Reshaping a nanobody against a winged helix-turn-helix regulator

The target is a winged helix-turn-helix transcriptional regulator from Actinomadura.

Target sequence: MITTNRFSSSIWDDVEHAILRAAQRPSTCREIATVAGLTPDTVKTQIDVQARGGLIVQSVDGGVRYQLTVAGWKRLFALADTARPGQQAAA

Starting nanobody, numbered sequentially along the chain: QVQLVESGGGLVQAGGSLRLSCAASGFVFSVWRMEWYRQAPGKEREGLAEVSPSGHGTRYADSVKGRFTISRDNAKNTVYLQMNSLKPEDTAVYYCNVAILTSSDRIEAYWGQGTQVTVSA

Here is the predicted structure of the unmutated complex.
């Protein structure tokens, strides 16, 4: 893990957000990787994690497409609106 | 190939304002959180502000809260730092920064060359 600053950012929220955003429409792993700017191997690993978490399911029709569950949609919108936990902008 | 280029620094009187820009290229800008740092001579580099990929979430160091505002324009691949009520202690080289997951599946951080801000008493 490379620490970039005193804010000690974890990039995994950004990766999760990018994958969920790309999967708003049923998408192949390769399509998700292209949209997110990530490697297909990283996307496969993260989709497996997100599927175990109930956020993404594989399409019954093709076996090669992924789409969001209701929980996945909720997570996507939470990530879009949120500063990191325990922090907020000062007025 | 990742490139960050800061601009907008200069000499300003105490109490004044400056707006810094950081032009980004070589990665999918809208995916990654962007940050601003500064470093004064003889001091450790200090994190100042961060902005979420969407631009909606922000966070600030206590030393700049209420005076500095970070923002981004994903259409222009640019992040900004608006600095108001500047003080001599804000004198430093200012850097933008991003950490991404690269095509080699490594987490790597990238820095610009920096822009000098000098605040005169």
């Amino acid at each position: 893990m490379i620490t970039t600053n005193r804010f000690s950012s974890s990039i995994w929220d950004d990766v999760e957000h990018a994958i969920l955003r790309a999967a708003q429409r049923p998408s192949t792993c390769r399509e998700i990787a292209t949209v997110a700017g990530l490697t297909p191997d990283t996307v496969k690993t993260q989709i497996d994690v997100q599927a175990r978490g109930g956020l993404i399911v594989q399409s019954v029709d093709g076996g090669v497409r992924y789409q969001l569950t209701v929980a996945g949609w909720k997570r996507l919108f939470a990530l879009a609106d949120t500063a990191r936990p325990g922090q907020q902008a000062a007025a | 190939q990742v490139q960050l280029v800061e601009s907008g620094g200069g000499l300003v009187q105490a109490g004044g304002s400056l707006r810094l820009s950081c032009a980004a290229s070589g990665f999918v800008f809208s995916v990654w959180r962007m940050e601003w740092y500064r470093q004064a001579p003889g001091k450790e580099r200090e994190g100042l502000a961060e902005v979420s990929p969407s631009g909606h979430g922000t966070r600030y160091a206590d030393s700049v809260k209420g005076r500095f505002t970070i923002s981004r324009d994903n259409a222009k691949n640019t992040v900004y730092l608006q600095m108001n009520s500047l003080k001599p202690e804000d004198t430093a080289v200012y850097y933008c920064n991003v950490a991404i997951l690269t095509s080699s599946d490594r987490i790597e951080a990238y820095w610009g060359q920096g822009t000098q801000v000098t605040v005169s008493a």

Every structure here is a computed model, and every effect on binding comes from scoring the predicted interface, not from a measurement.

The first variant is Gly47Ala + Glu50Gln + Ser54Asn. In the nanobody's framework, Gly47 has no lasting contact with the target. In its CDR2 loop, Glu50 forms a salt bridge with target Arg84, and Ser54 hydrogen bonds to the backbone of target Ala80. The variant is predicted to bind about as well as the start, so the start is kept. The binder shifts, Ala47 and Gln50 both rest against target Phe7, and Asn54 preserves the backbone bond. The new packing may offset the lost salt bridge.

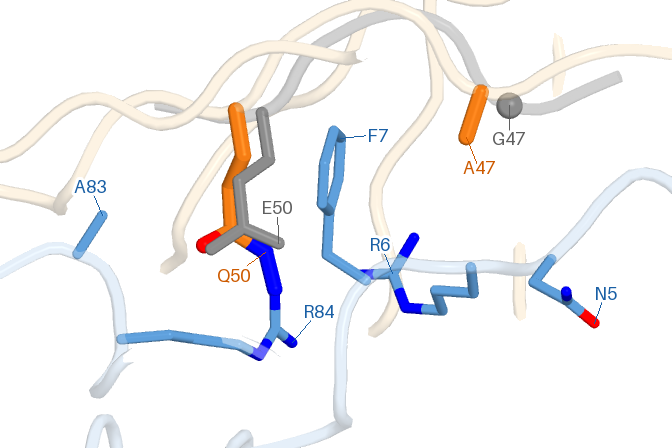
Glu50Gln + Gly47Ala near target Phe7 and Arg84, with old side chains in gray, new ones in orange and target residues in blue. Dashes in these pictures mark polar contacts in a single prediction; the text goes by what most predictions agree on, which may be fewer bonds.

Next is Ser54Leu + Asp105His + Glu108Ile. Besides the serine that bonds to target Ala80, it replaces two CDR3 residues: Asp105, which hydrogen bonds to target Thr39 and Thr42, and Glu108, which has no regular partner. By the score it is a tie, and the swaps are dropped. Leu54 lies against target Asp81 and bonds to it through its own backbone, while His105 and Ile108 make no lasting contact. Contacts are traded elsewhere as the binder moves, so gains and losses may cancel.

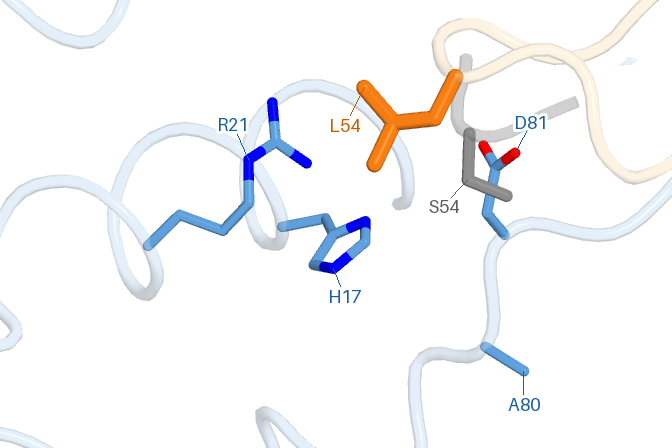
Ser54Leu with target His17, Arg21, Ala80 and Asp81.

Ala49Gln + Pro53Leu + Glu108Thr changes two residues without a stable contact, plus CDR2's Pro53, which sits against target Asp14. Predicted binding is far worse. The model cannot place the binder reliably, so there are no new contacts to read. Proline's rigid ring may be shaping CDR2, or glutamine may fit badly in the framework.

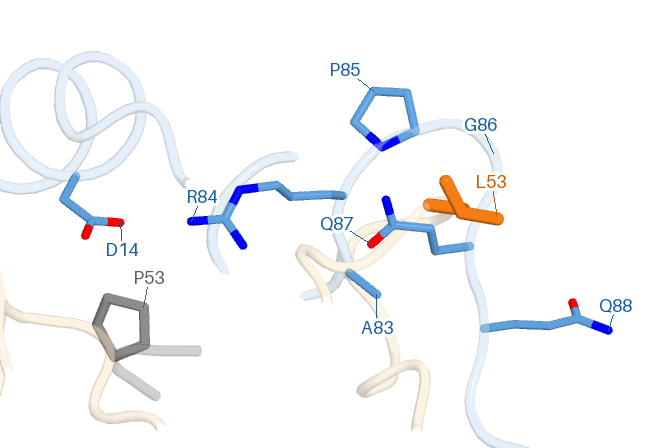
Pro53Leu laid onto the earlier design's pose, with target Asp14, Arg84 and Gln87.

In Val28Pro + Ser54Asp, the CDR1 valine only grazes target Val35, Ala36 and Gly37, while the serine bonds to target Ala80. This variant is inferior by the score, and its docking is uncertain. Proline could distort CDR1. Aspartate, unlike serine or asparagine, cannot donate a side-chain hydrogen bond, which may make it a poor neighbor for the target's backbone carbonyls.

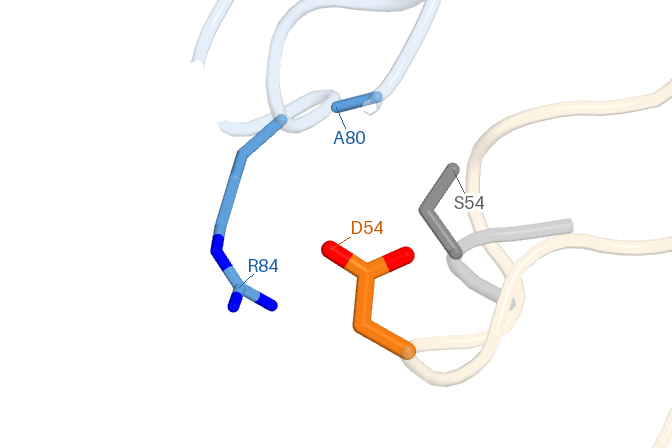
Ser54Asp with target Ala80 and Arg84.

Val31Leu + Gly47Glu + Ala99Glu follows. CDR1's Val31 nestles against target Ala18 and Ala36, CDR3's Ala99 brushes target Ile11, and framework Gly47 has no partner. The variant is predicted to bind worse, with no dependable pose. Leucine may be too long for the spot by the two alanines, and the glutamates may bring charge too near nonpolar surface.

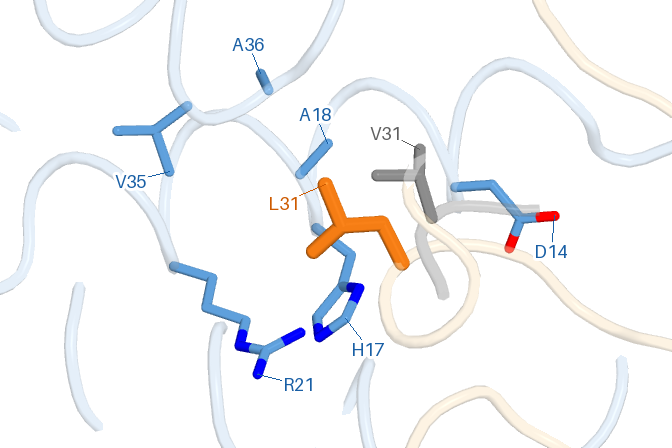
Val31Leu with target Ala18, Arg21 and Ala36.

Gly47Asp + Ala99Gln replaces the same unengaged glycine and the same alanine beside target Ile11. It too is inferior by the score, and the model finds no convincing placement. Since binder Val31 is intact this time, polar side chains at 47, 99 or both look costly in themselves.

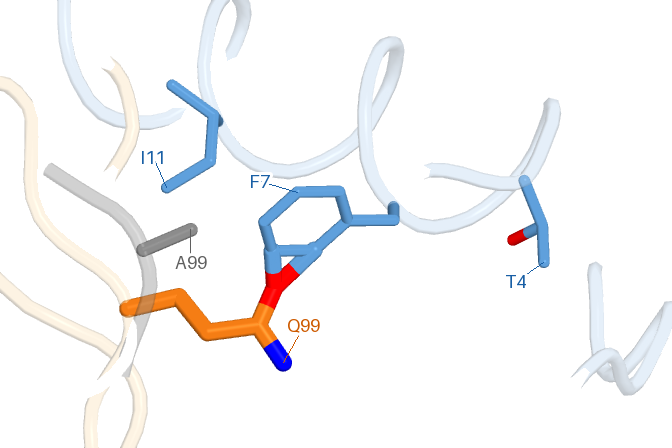
Ala99Gln with target Thr4, Phe7 and Ile11.

Ser30Thr + Ser52Asn + Ala109Pro makes one swap in each CDR, all at residues with no consistent target contact. It is predicted to bind better and becomes the best design so far. Thr30's backbone hydrogen bonds to target Arg21, and Asn52 just reaches target Leu79, Ala80 and Thr82. In the shifted pose, binder Arg33, Ala99 and Leu101 gain packing against target Asp14, Ile11 and Val15 respectively, while binder Asp105 lets go of target Thr39. Closer seating on that helix may explain the gain, though no single swap can be credited.

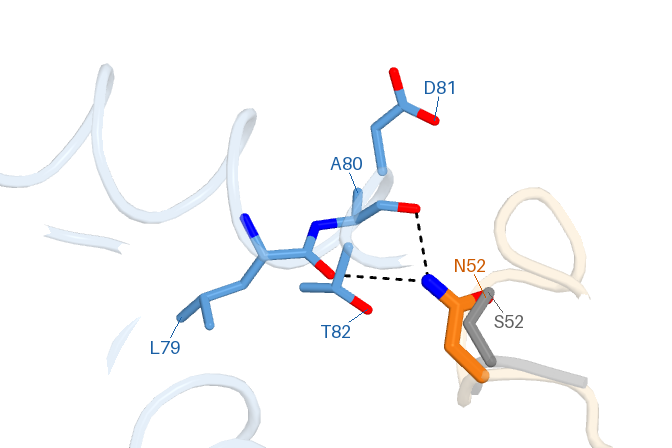
Ser52Asn with target Leu79, Ala80, Asp81 and Thr82.

On this new base comes Pro53Gln + Leu101Val + Glu108Asp. Pro53 leans on target Asp14, CDR3's Leu101 touches target Trp12 and Val15, and Glu108 has no fixed contact. The result is worse predicted binding. Gln53 hydrogen bonds to target Asp14 and Val101 meets target Ile11, Trp12 and Val15, but the binder moves. Its Arg33 loses a backbone bond to target Asp14, and its Ser54 loses the bond to target Ala80. The new contacts probably fail to repay those losses.

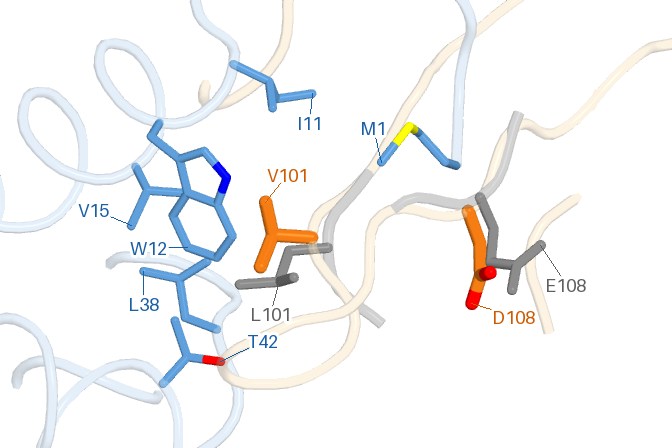
Leu101Val + Glu108Asp with target Ile11, Trp12, Val15 and Leu38.

Val31Phe + Pro109Met alters the valine against target Ala18 and Ala36, and a CDR3 proline with no lasting contact. It is far inferior by the score and yields no trustworthy pose. A phenyl ring may crowd a site suited to valine, in line with the earlier leucine variant, although losing the proline could also loosen CDR3.

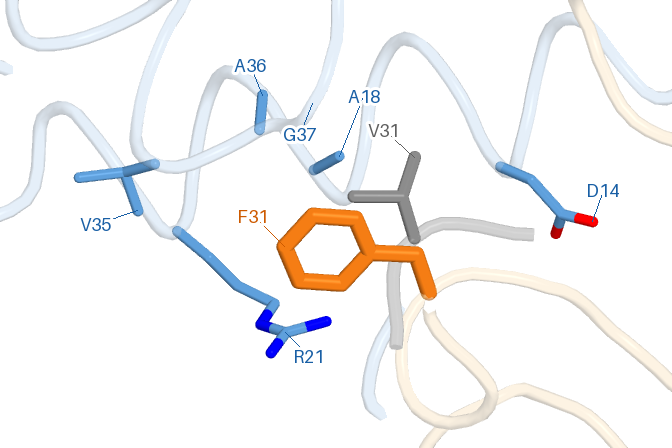
Val31Phe with target Ala18, Val35 and Ala36.

In Ala49Gly + Ile107Arg, the framework alanine lightly touches target Phe7 and the CDR3 isoleucine rests on target Ile11. The variant is predicted to bind far worse, and its position on the target is unresolved. Arginine would put a charge into a hydrophobic contact, and glycine might make the framework too flexible.

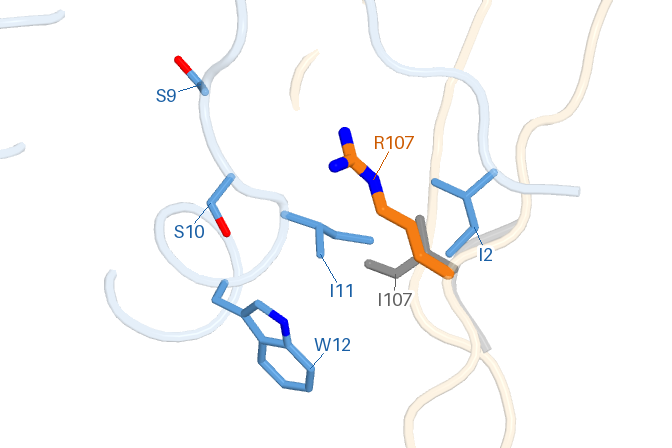
Ile107Arg with target Ser10, Ile11 and Trp12.

Leu48Asp + Ala99Leu changes a framework leucine that skims target Phe7 and the alanine now lying against target Ile11. It is superior by the score, and both swaps join the best design so far. Leu99 reaches target Ser8, while Asp48 remains at the fringe of target Phe7. The pose adjusts so that binder Glu50 regains its salt bridge to target Arg84. Binder Arg33 bonds to the backbone of target Ala83, though it also nears the like charge of Arg84. Given the glutamate and glutamine variants, position 99 seems to accept extra bulk when it is nonpolar, but Asp48 may contribute too.

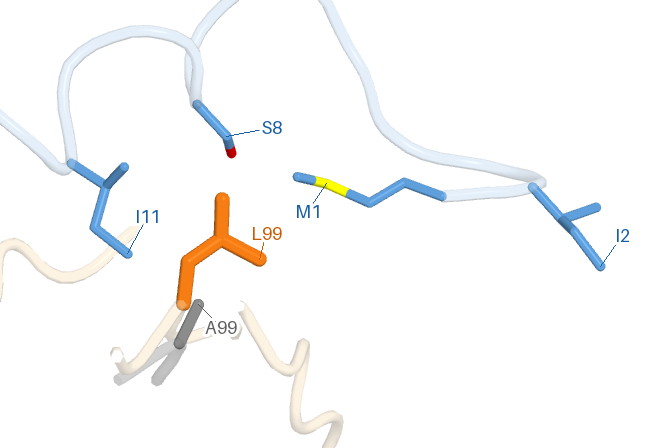
Ala99Leu with target Ile2, Ser8 and Ile11.

Val28Ile + Ala49Ile enlarges two residues with only glancing contacts, to target Gly37 and Phe7 respectively. This variant is predicted to bind better and is carried forward as the best design so far. Ile28 brushes target Thr34 through Gly37, and Ile49 has no stable target contact. These contacts do not explain the gain.

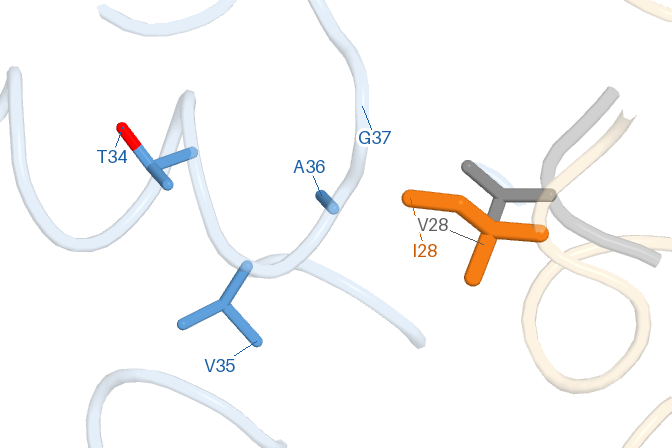
Val28Ile with target Thr34, Val35, Ala36 and Gly37.

Next comes Thr30Ile + Asn52Phe + Ser103Thr. Thr30's backbone bonds to target Arg21, Asn52 by now hydrogen bonds to the backbone of target Leu79, Ala80 and Thr82, and CDR3's Ser103 grazes target Thr39. The variant is far inferior by the score. Ile30 lies against target Arg21 and Thr103 stays peripheral, but Phe52 finds no partner. The binder shifts and loses its bonds to target Ala83 and Arg84. Phenylalanine cannot replace the amide's hydrogen bonds, which plausibly releases this stretch of the target.

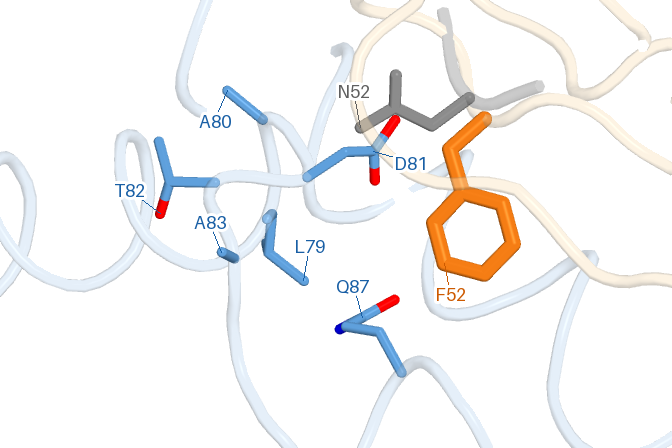
Asn52Phe with target Leu79, Ala80, Thr82 and Ala83.

Asn52Val + Pro53Leu + Ile107Pro replaces that same asparagine, the proline on target Asp14 and the isoleucine on target Ile11. It is predicted to bind far worse, with no reliable docking. Each position has already been changed in a poorer variant, so any of the three could be responsible.

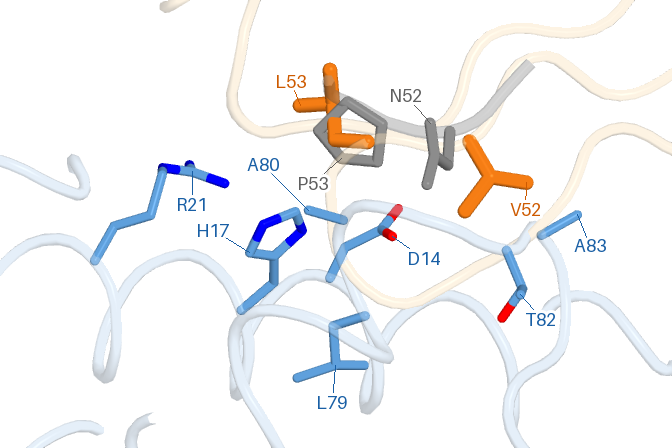
Asn52Val + Pro53Leu laid onto the earlier design's pose, with target Asp14, Leu79, Ala80 and Thr82.

In Ser54Asp + Leu101Phe, the serine both touches and bonds to target Ala80, and the leucine sits against target Trp12 and Leu38. By the score this is far inferior, and the model cannot settle on a pose. Aspartate may again be mismatched with the target backbone, while phenylalanine may overfill the leucine's site.

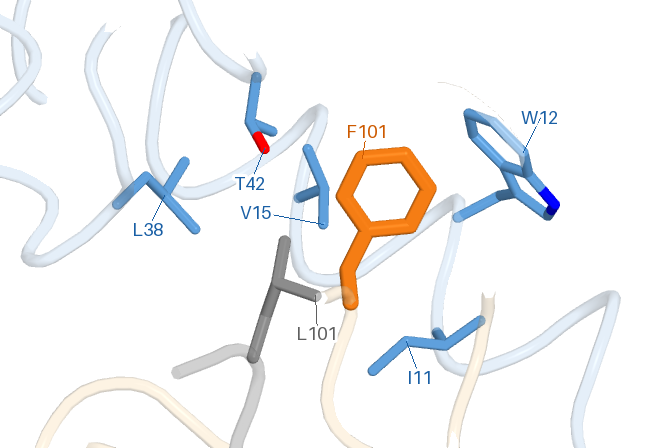
Leu101Phe with target Ile11, Trp12, Val15 and Leu38.

Leu101Phe + Asp105Tyr pairs the same leucine swap with a change to the aspartate, which is once more bonded to target Thr39 and Thr42. Predicted binding is far worse, and the placement is unclear. The shared phenylalanine is the natural suspect, though it is never tested alone and tyrosine adds bulk of its own.

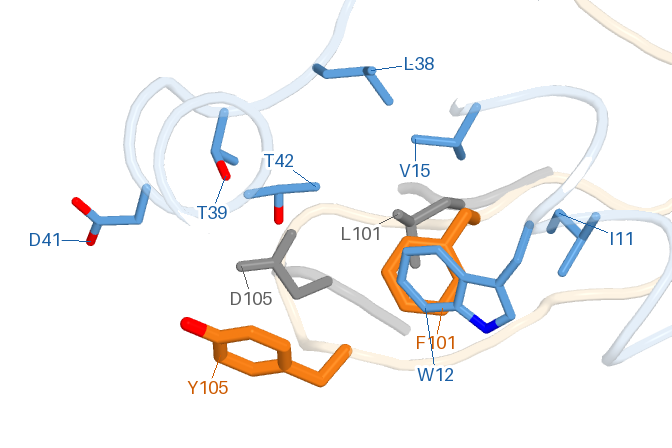
Leu101Phe + Asp105Tyr laid onto the earlier design's pose, with target Trp12, Leu38, Thr39 and Thr42.

Ser103Gln + Asp105Ser changes the serine at the edge of target Thr39 and the aspartate bonded to both threonines. The score is essentially level, so the best design so far stands. Ser105 only skims the threonines, but Gln103 bonds to the backbone of target Gly37 and binder Trp111 meets target Ile2. These additions may make up for the lost bonds.

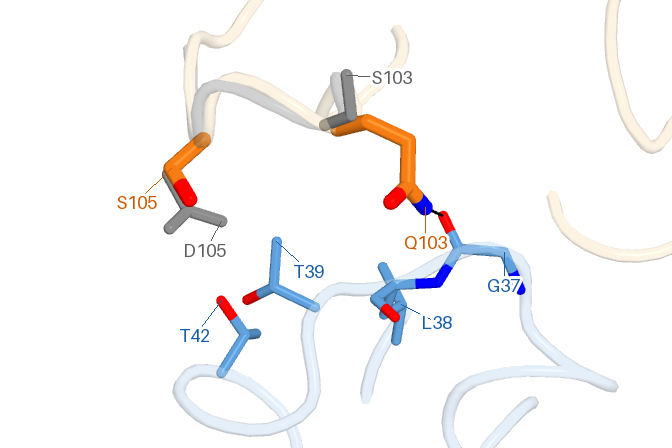
Ser103Gln + Asp105Ser with target Gly37, Thr39 and Thr42.

Ser103Ala + Asp105Glu revisits the same pair facing target Thr39 and Thr42. It is predicted to bind about equally well and is not adopted. Ala103 remains marginal, and Glu105 keeps both hydrogen bonds while approaching the like charge of target Asp41. Largely unchanged bonding probably accounts for the tie.

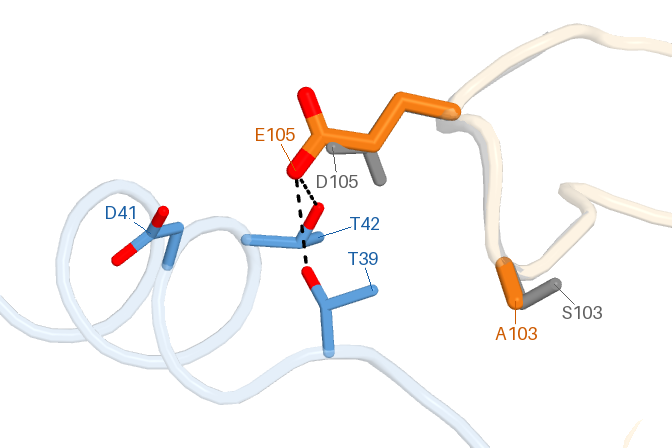
Ser103Ala + Asp105Glu with target Thr39, Asp41 and Thr42.

The best design overall carries Val28Ile + Ser30Thr + Leu48Asp + Ala49Ile + Ser52Asn + Ala99Leu + Ala109Pro. It is predicted to bind far better than the start, with a confidently modelled interface.

Final sequence: QVQLVESGGGLVQAGGSLRLSCAASGFIFTVWRMEWYRQAPGKEREGDIEVNPSGHGTRYADSVKGRFTISRDNAKNTVYLQMNSLKPEDTAVYYCNVLILTSSDRIEPYWGQGTQVTVSA

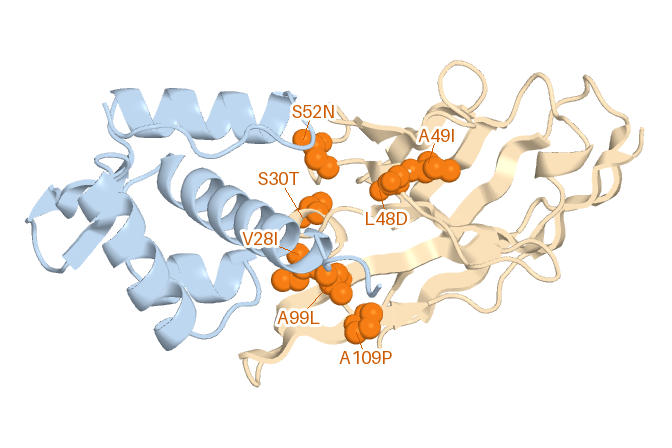
The final complex, with the target in pale blue, the binder in pale orange and side chains that differ from the start as orange spheres.

Against this target, the predictions favor well-sized nonpolar side chains over the surface formed by its Phe7, Ile11, Trp12, Val15 and Leu38. Binder Trp32, Tyr37, Leu99, Leu101 and Ile107 cover that surface, while Val31 fits against target Ala18 and Ala36 and Pro53 against target Asp14. Isoleucines at binder positions 28 and 49 are favored as a pair, despite little direct contact.

The favored polar contacts are salt bridges from binder Arg33 to target Asp14 and from binder Glu50 to target Arg84, plus a backbone bond from binder Thr30 to target Arg21. Small neutral hydrogen bonders, Asn52 and Ser54, hold the target backbone around Ala80. Binder positions 103 and 105 are more forgiving, and 54 also takes asparagine or leucine in variants that tie.

Because the swaps always come in groups, what to avoid is an inference. The predictions lean against larger residues at binder position 31, aromatic rings at 52 or 101, acids at 47 or 54, polar side chains at 99, glycine or glutamine at 49, and giving up Pro53 or Ile107.